# Fitting a minibinder to an Erwiniaceae regulatory protein

An exposed β-strand poses a chemical problem. Its backbone amides and carbonyls are satisfied by water, so a binder that covers them must offer hydrogen bonds in exchange, while also accommodating the greasy and charged side chains nearby. Our target, a regulatory protein from Erwiniaceae, presents such a strand among helices and loops, and our binder has 76 residues. All structures and outcomes here are computed rather than measured, so real binding may differ.

Target sequence: MTSENYFIWRADLKSAYDNGSGIAHITRVIEQQLKELELDFYSLFIRHPVPFTRPKTFLYSNYPQNWLEHYWREDFYQLDPVLKICSVPGKVWLWDDEDLSSGQRVFDDARIHGIYHGISCSVMASNRSVGILSMSTANALKNIVLTPEIELKIQYISELTMAALIDINDISMATTKLDLSERELEVLKWTAEGKTSAEISLILSISQNTVNFHQKKMQKRFNAPNKTQIASYAAAIGLI

Starting binder: GVKPIRLKGPDGREIGWFYIYNMAGMTIDELIADLRENIEEARRLADETDDEENREYLRSLAQSFERIIRELERER

Predicted starting complex, target first:
């Protein structure tokens, strides 16, 4: 594809997302991209940045239902090479059978269910959720080649999909929502720098009771037992 | 369809919930019926749990499913 053709494709894709609203529309746009790439399946795994030990996760896909049932029954999300290899945002991975250890079962069983070859891409959305988009084929004989064009396309599809989910306020992208005033944000930043309430009071020229009020309010909104967790969560979701 | 799935850690402990949303091969009416069933299930689970964080999460899922139903109804 020439660079001109690629930029036309980018504009058309952006327009396709903009010409509708809602989750059903978003999935139809992804499915049209599968058709244009001569692929059959997609899977979009979304993981929120917090809580750290219990991340909220979501899955959108058009995989066969019996594969999803098998996947869950076998607890394959613990073994799945896609989730391990693409856990760091910005990774593009062409599926291969290179020493996957226990993850080999996931790919072996996927093939039994008609899912043969694929490519996965991880991106970080503006709310710091990580999305892993996989696109795959039901054709055992298809040879997927990771060209620069394919890499750029799956990356852009992934980015626009996550952005579209944010725009419609989909539950998969509904992280902690904080509409902080300018003052609240300053208190949060100094808290994250390790300042005491008394120090923050002096820095901002407000009462210590006001600082304590803002900190307690943020603890409740973050469901955080202490100021350290407020700071770590705020950093994780990109507030600071 | 849409199914609630219990997420387990390496030691087998429940560490959360997520929902699979798979529209493949379903009509709009089938999706709406499936979502309604899952709304009732999410509400039932929210009433049964004594964990406030899980209760709040399950109620937010039910609300999200209601929004999706309204989207689908506009497309009929």
């Amino acid at each position: 594809m020439t660079s001109e053709n690629y930029f036309i494709w980018r504009a058309d894709l952006k327009s396709a997302y903009d010409n509708g609203s809602g989750i059903a529309h978003i999935t139809r746009v992804i499915e049209q991209q599968l058709k244009e790439l001569e692929l059959d399946f997609y899977s979009l795994f979304i993981r929120h940045p917090v809580p750290f030990t219990r991340p909220k996760t979501f899955l959108y896909s058009n995989y066969p239902q019996n594969w999803l049932e098998h996947y869950w029954r076998e607890d394959f999300y613990q073994l799945d090479p896609v989730l391990k290899i693409c856990s760091v945002p910005g990774k593009v991975w062409l599926w291969d059978d290179e020493d996957l250890s226990s993850g080999q079962r996931v790919f072996d069983d996927a093939r039994i269910h008609g899912i043969y070859h694929g490519i996965s891409c991880s991106v970080m959305a503006s709310n710091r959720s990580v999305g892993i988009l996989s696109m795959s084929t039901a054709n055992a004989l298809k040879n997927i080649v990771l060209t620069p064009e394919i890499e750029l396309k799956i990356q852009y599809i992934s980015e626009l999909t996550m952005a579209a989910l944010i725009d419609i306020n989909d539950i998969s992208m509904a992280t902690t929502k904080l509409d902080l005033s300018e003052r609240e944000l300053e208190v949060l930043k100094w808290t994250a720098e390790g300042k005491t309430s008394a120090e923050i009071s002096l820095i901002l020229s407000i009462s210590q009771n006001t600082v304590n009020f803002h900190q307690k309010k943020m603890q409740k909104r973050f469901n955080a037992p202490n100021k350290t967790q407020i700071a770590s969560y705020a950093a994780a979701i990109g507030l600071i | 369809g849409v199914k609630p799935i219990r997420l387990k850690g390496p030691d087998g402990r429940e560490i959360g919930w997520f929902y699979i949303y798979n529209m493949a091969g379903m009509t709009i009416d089938e999706l709406i019926a499936d979502l309604r069933e899952n709304i009732e299930e999410a509400r039932r689970l929210a009433d049964e749990t004594d964990d406030e964080e899980n209760r709040e999460y399950l109620r937010s899922l039910a609300q999200s499913f209601e929004r999706i139903i309204r989207e689908l109804e506009r497309e009929r």

Each candidate is made from the baseline, the best design so far, and compared with it.

## Phe18→Ala

Binder Phe18, on the second strand, lies against target Thr57, Phe58 and Leu59. With alanine here, the binder is predicted to hold more tightly, and this becomes the baseline.

Ala18 touches target Thr57 and Trp72. Binder Lys8 gains a salt bridge to target Asp75, and both it and binder Gly9 gain backbone hydrogen bonds to target Gln78. Removing the ring may let the neighbouring strand settle closer.

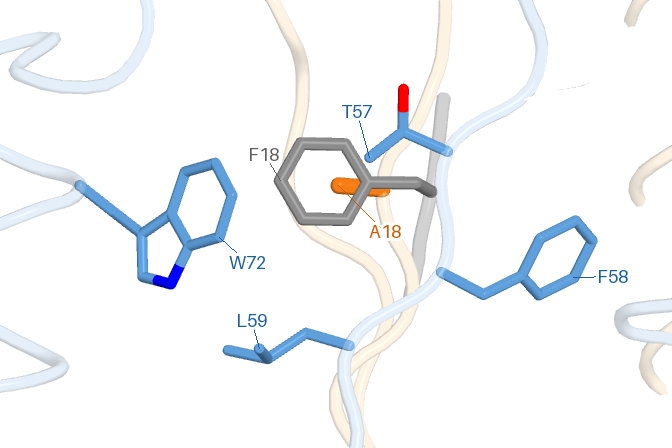
Phe18→Ala, with the old side chain in gray, the new one in orange, and target Thr57, Phe58, Leu59 and Trp72 in blue. The close-ups each come from a single predicted structure, whose polar contacts are dashed; the text counts only contacts that most of the models share.

## Leu7→Ile and Ser60→Leu

Binder Leu7, on the first strand, rests on target Trp72 and Tyr77, while Ser60, on the binder's second helix, grazes target Ile171. The pair strengthens predicted binding and is carried forward.

Ile7 meets target Thr57 and Tyr77, and Leu60 still only brushes Ile171. Leucine favors helices more than serine does, which could help, but neither mutation is tested alone.

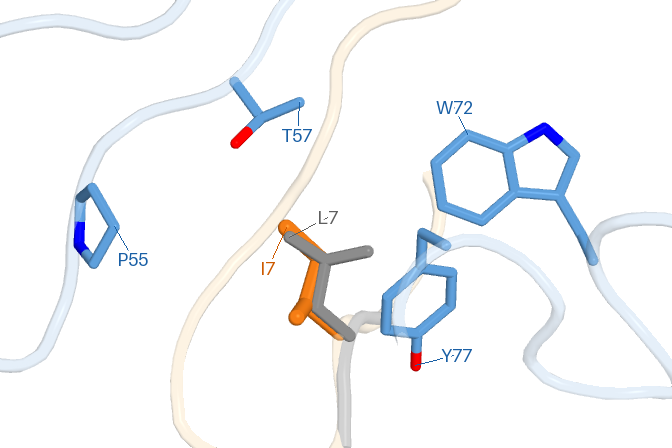
Leu7→Ile beside target Pro55, Thr57, Trp72 and Tyr77.

## Lys8→Phe and Arg67→Glu

Binder Lys8 pairs with target Asp75 and makes backbone hydrogen bonds to Tyr77 and Gln78. Arg67, on the binder's second helix, bonds to the backbone of target Asn169. These mutations weaken computed affinity, so the baseline stands.

Phe8 retains only the Tyr77 bond, Glu67 has no lasting contact, and binder Gly9 and Ile15 lose backbone bonds, although binder Glu71 gains a bond to target Ala24. Lost polar partnerships at either mutated position could explain the decline.

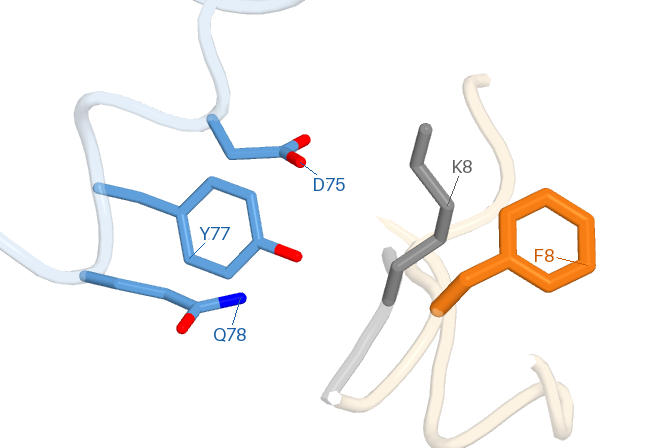
Lys8→Phe with target Asp75, Tyr77 and Gln78.

## Glu71→Phe

Binder Glu71, on the second helix, lightly touches target Gly22 and Ile23. If the binder takes on phenylalanine here, its engagement is expected to be severely impaired, so glutamate stays.

The candidate cannot be placed reliably on the target. A rigid ring may not fit where a flexible, water-loving side chain does, though the faint original contacts hardly explain so large an effect.

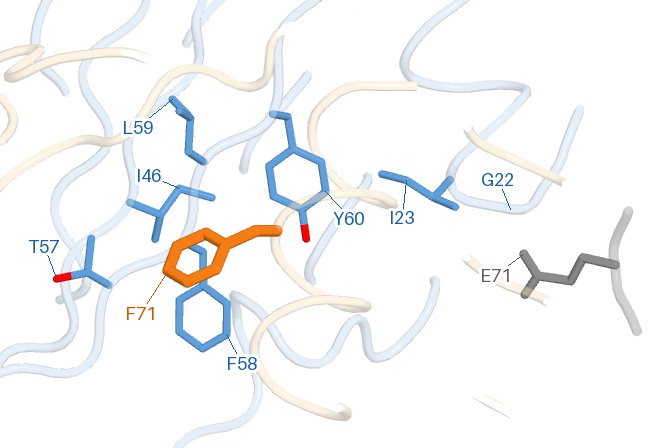
Glu71→Phe laid onto the earlier design's pose, with target Gly22, Ile23, Ile46 and Thr57 through Tyr60.

## Tyr19→Pro

Binder Tyr19, on the second strand, pairs its backbone with target Thr57 and Leu59 and leans on Phe58, Tyr60 and Ile171. Proline is a large loss for modelled binding and is dropped.

No dependable bound arrangement emerges. Proline lacks an amide hydrogen and restricts the backbone, so it probably disrupts the pairing between binder and target strands.

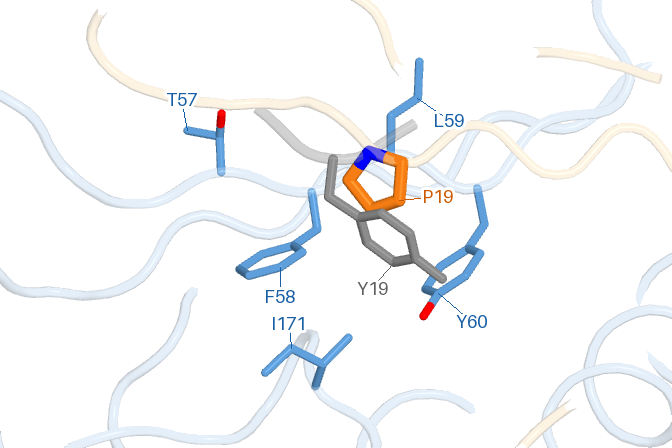
Tyr19→Pro against target Thr57 through Tyr60 and Ile171.

## Ile7→Leu and Leu31→Gln

Binder Ile7 contacts target Thr57 and Tyr77, while Leu31, on the binder's first helix, has no consistent target partner. Following these mutations, the complex shows improved predicted binding, and both are kept.

Leu7 returns to target Trp72 and Tyr77. Binder Trp17 gains backbone pairing with target Thr57, although binder Ile15 and Asp51 lose their bonds to target Arg54. Position 7 has now changed in both directions within favorable pairs, so we cannot say which isomer is preferred. Any contribution from Gln31 is presumably indirect.

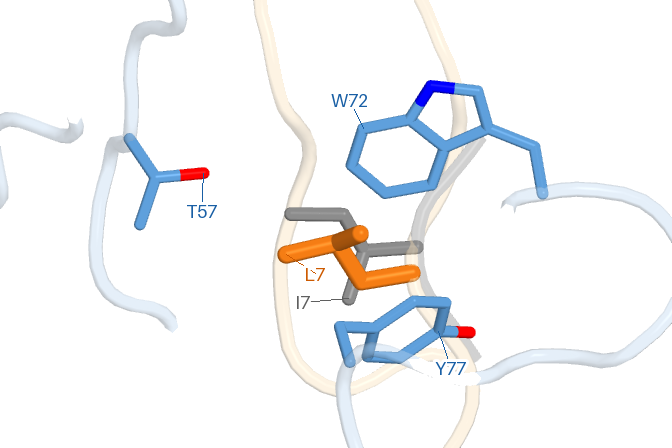
Ile7→Leu among target Thr57, Trp72 and Tyr77.

## Tyr19→Leu and Asp51→Gln

In this baseline, binder Tyr19 pairs with target Thr57 and Leu59 and touches Phe58, while Asp51, in a binder loop, makes no stable contact. The candidate is computed to bind more tightly and becomes the baseline.

Leu19 preserves those contacts, suggesting that a ring is unnecessary if the backbone can still pair. Gln51 skims target Arg54, which now forms a salt bridge with binder Glu53. Some backbone hydrogen bonds vanish elsewhere, so the contacts do not clearly explain the gain.

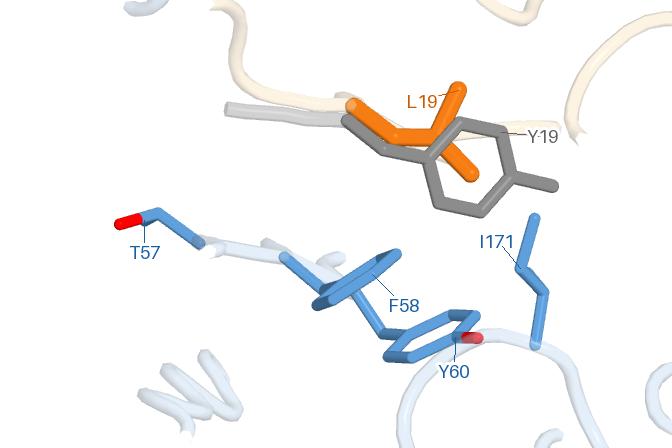
Tyr19→Leu with target Thr57, Phe58, Tyr60 and Ile171.

## Lys8→Gln

Binder Lys8 now makes backbone hydrogen bonds to target Tyr77 and Gln78, without its earlier salt bridge. Glutamine leaves predicted binding essentially unchanged, and lysine is retained.

Gln8 only brushes those residues. Apparently neither the positive charge nor these bonds are decisive in this setting.

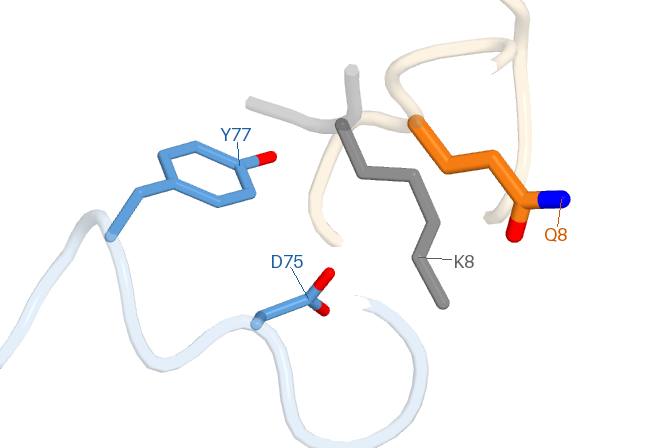
Lys8→Gln near target Asp75 and Tyr77.

## Tyr57→Asn and Arg67→His

On the binder's second helix, Tyr57 covers target Lys56 and Phe58, and Arg67 bonds to the backbone of target Asn169. Together the mutations lower expected affinity, and neither is kept.

Neither replacement holds a contact, and the bridge from binder Glu53 to target Arg54 disappears. Both side chains may be too short, but their effects cannot be separated.

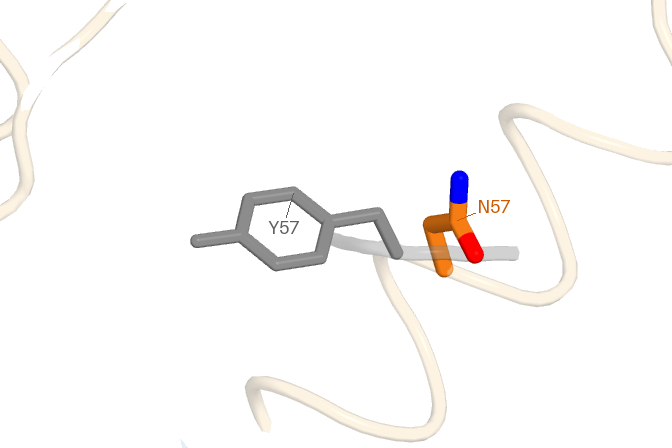
Tyr57→Asn, with the old binder laid onto the new pose.

## Leu7→Ile and Tyr21→Arg

Binder Leu7 sits on target Trp72 and Tyr77. Tyr21, on the binder's second strand, nestles against target Ile23 and Tyr60 while its backbone pairs with Leu59 and Ser61. With both mutations, engagement is predicted to be greatly impaired, and the baseline remains.

There is no trustworthy complex to inspect. Because Ile7 appears earlier in a favorable candidate, suspicion falls on Arg21, which would bring charge into a hydrophobic patch, though it is not tested alone.

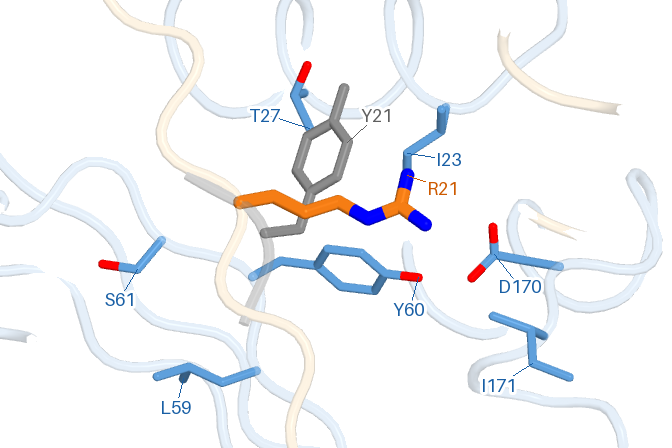
Tyr21→Arg with target Ile23, Thr27, Leu59, Tyr60, Ser61, Asp170 and Ile171.

## Ile15→Val

Binder Ile15, on the second strand, makes glancing contact with target Thr53 and Arg54. Valine is roughly neutral for computed binding, so isoleucine stays.

Val15 touches the same residues just as lightly, suggesting that the missing carbon does little work at the interface.

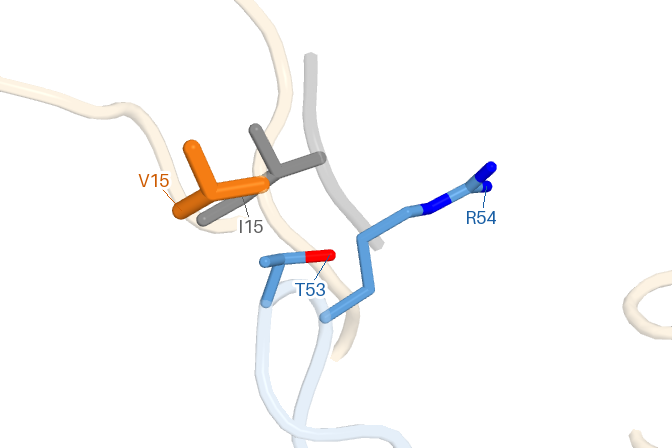
Ile15→Val beside target Thr53 and Arg54.

## Ile5→Phe and Arg67→Gln

Binder Ile5, on the first strand, leans on target Trp72, while binder Arg67 reaches the backbone of target Asn169. Following these mutations, the complex shows impaired modelled binding, and both are set aside.

Phe5 still meets Trp72, but Gln67 loses its hold, and binder Glu53 parts from target Arg54. New contacts from binder Gly9 and Ile20 apparently do not compensate. Glutamate, histidine and glutamine all forfeit the bond at position 67, which points to arginine's long reach as a hydrogen-bond donor, although each comes with another mutation.

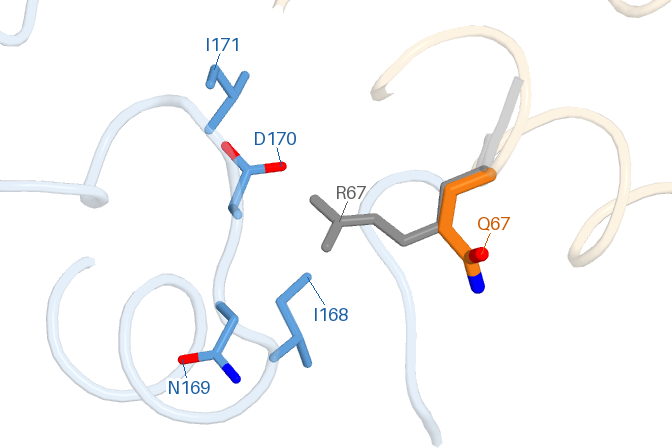
Arg67→Gln with target Ile168, Asn169, Asp170 and Ile171.

## Leu7→Tyr and Glu14→Phe

Binder Leu7 lies against target Trp72 and Tyr77, while Glu14, in a binder loop, has no regular target contact. The candidate is predicted to bind far more loosely and is discarded.

Its position on the target is uncertain. Tyrosine might crowd the aromatic patch, or phenylalanine might disturb the loop.

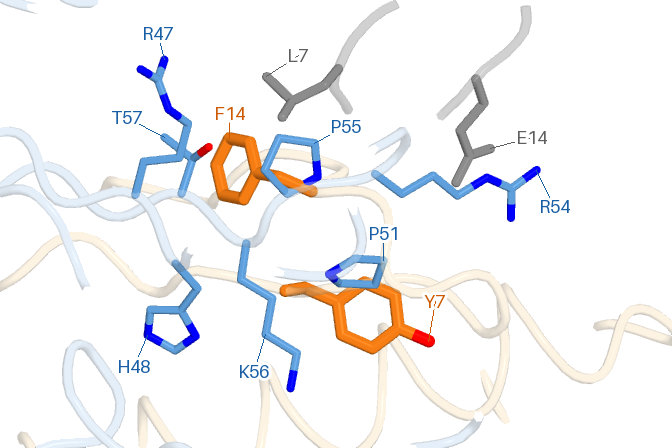
Leu7→Tyr and Glu14→Phe laid onto the earlier design's pose, with target Arg47, His48, Pro51 and Arg54 through Thr57.

## Trp17→Phe and Gln51→Asp

Binder Trp17, on the second strand, just reaches target Thr57, and binder Gln51 grazes target Arg54. The pair strengthens predicted binding and enters the baseline.

Phe17 lightly contacts target Pro55 and Thr57, while Asp51 forms a salt bridge with Arg54. Charge pairing plausibly helps, but an earlier favorable candidate removes Asp51 when it has no such bridge. Its value may depend on context, and the smaller ring may also contribute.

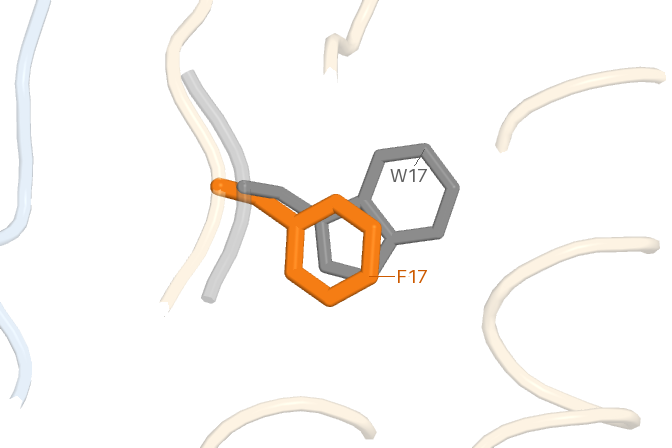
Close-up of Trp17→Phe in the binder.

## Glu75→Trp

Binder Glu75, near the end of the second helix, forms a salt bridge with target Arg28. Tryptophan weakens computed affinity, so glutamate is retained.

Trp75 scarcely meets Arg28, and binder Arg67 loses a hydrogen bond to the backbone of target Ile168. The neutral ring probably cannot replace the charge pair that steadies this end of the helix.

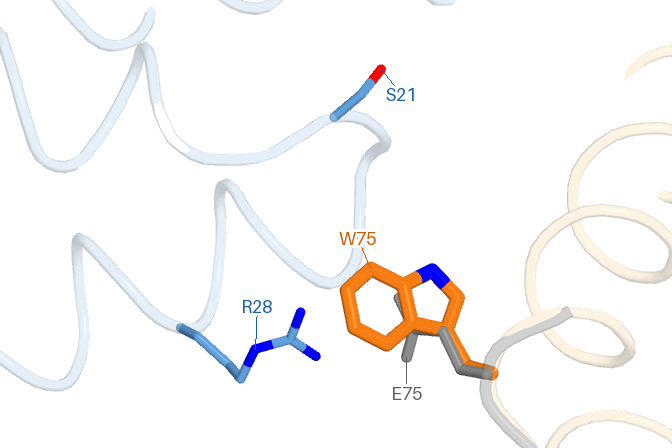
Glu75→Trp near target Ser21 and Arg28.

## What this target wants from a binder

The best design overall comes from the Trp17→Phe and Gln51→Asp candidate. It differs from the start by Trp17→Phe, Phe18→Ala, Tyr19→Leu, Leu31→Gln and Ser60→Leu. Its predicted binding is far better than the start's, and its interface is modelled with confidence.

Final binder: GVKPIRLKGPDGREIGFALIYNMAGMTIDEQIADLRENIEEARRLADETDDEENREYLRLLAQSFERIIRELERER

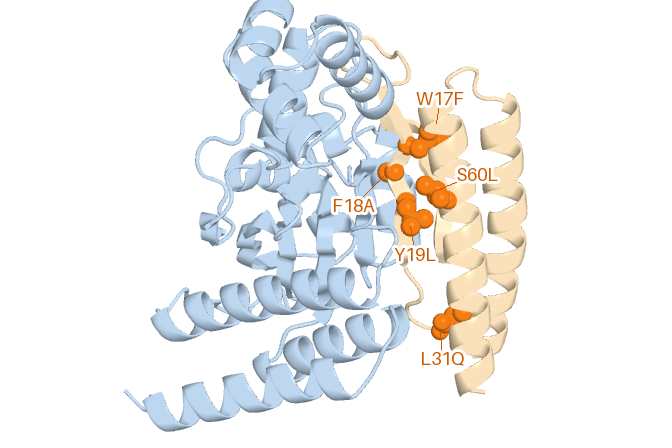
The whole final complex, with the target pale blue, the binder pale orange, and side chains that differ from the start as orange spheres.

The predictions favor a binder strand whose positions 19 and 21 pair with the target backbone at Thr57, Leu59 and Ser61. Along that strand they favor small alanine at 18, leucine as a workable side chain at 19, and tyrosine at 21, with binder Asn22 adding hydrogen bonds. Aliphatic side chains at binder positions 5, 7 and 20 gather around target Trp72.

On the binder's second helix, the favored design keeps Tyr57 against target Phe58, Leu61 against target Ile171, and Ile68 against target Ile23. Polar links complete the interface: binder Arg67 to the backbone of target Ile168 and Asn169, and acidic binder residues 51 and 75 to target Arg54 and Arg28, respectively.

The predictions most directly disfavor proline at binder position 19 and aromatic replacements for binder Glu71 and Glu75. With less certainty, because the mutations come in pairs, they discourage charge at binder position 21, large rings at 7 or 14, and shorter side chains at 57 or 67.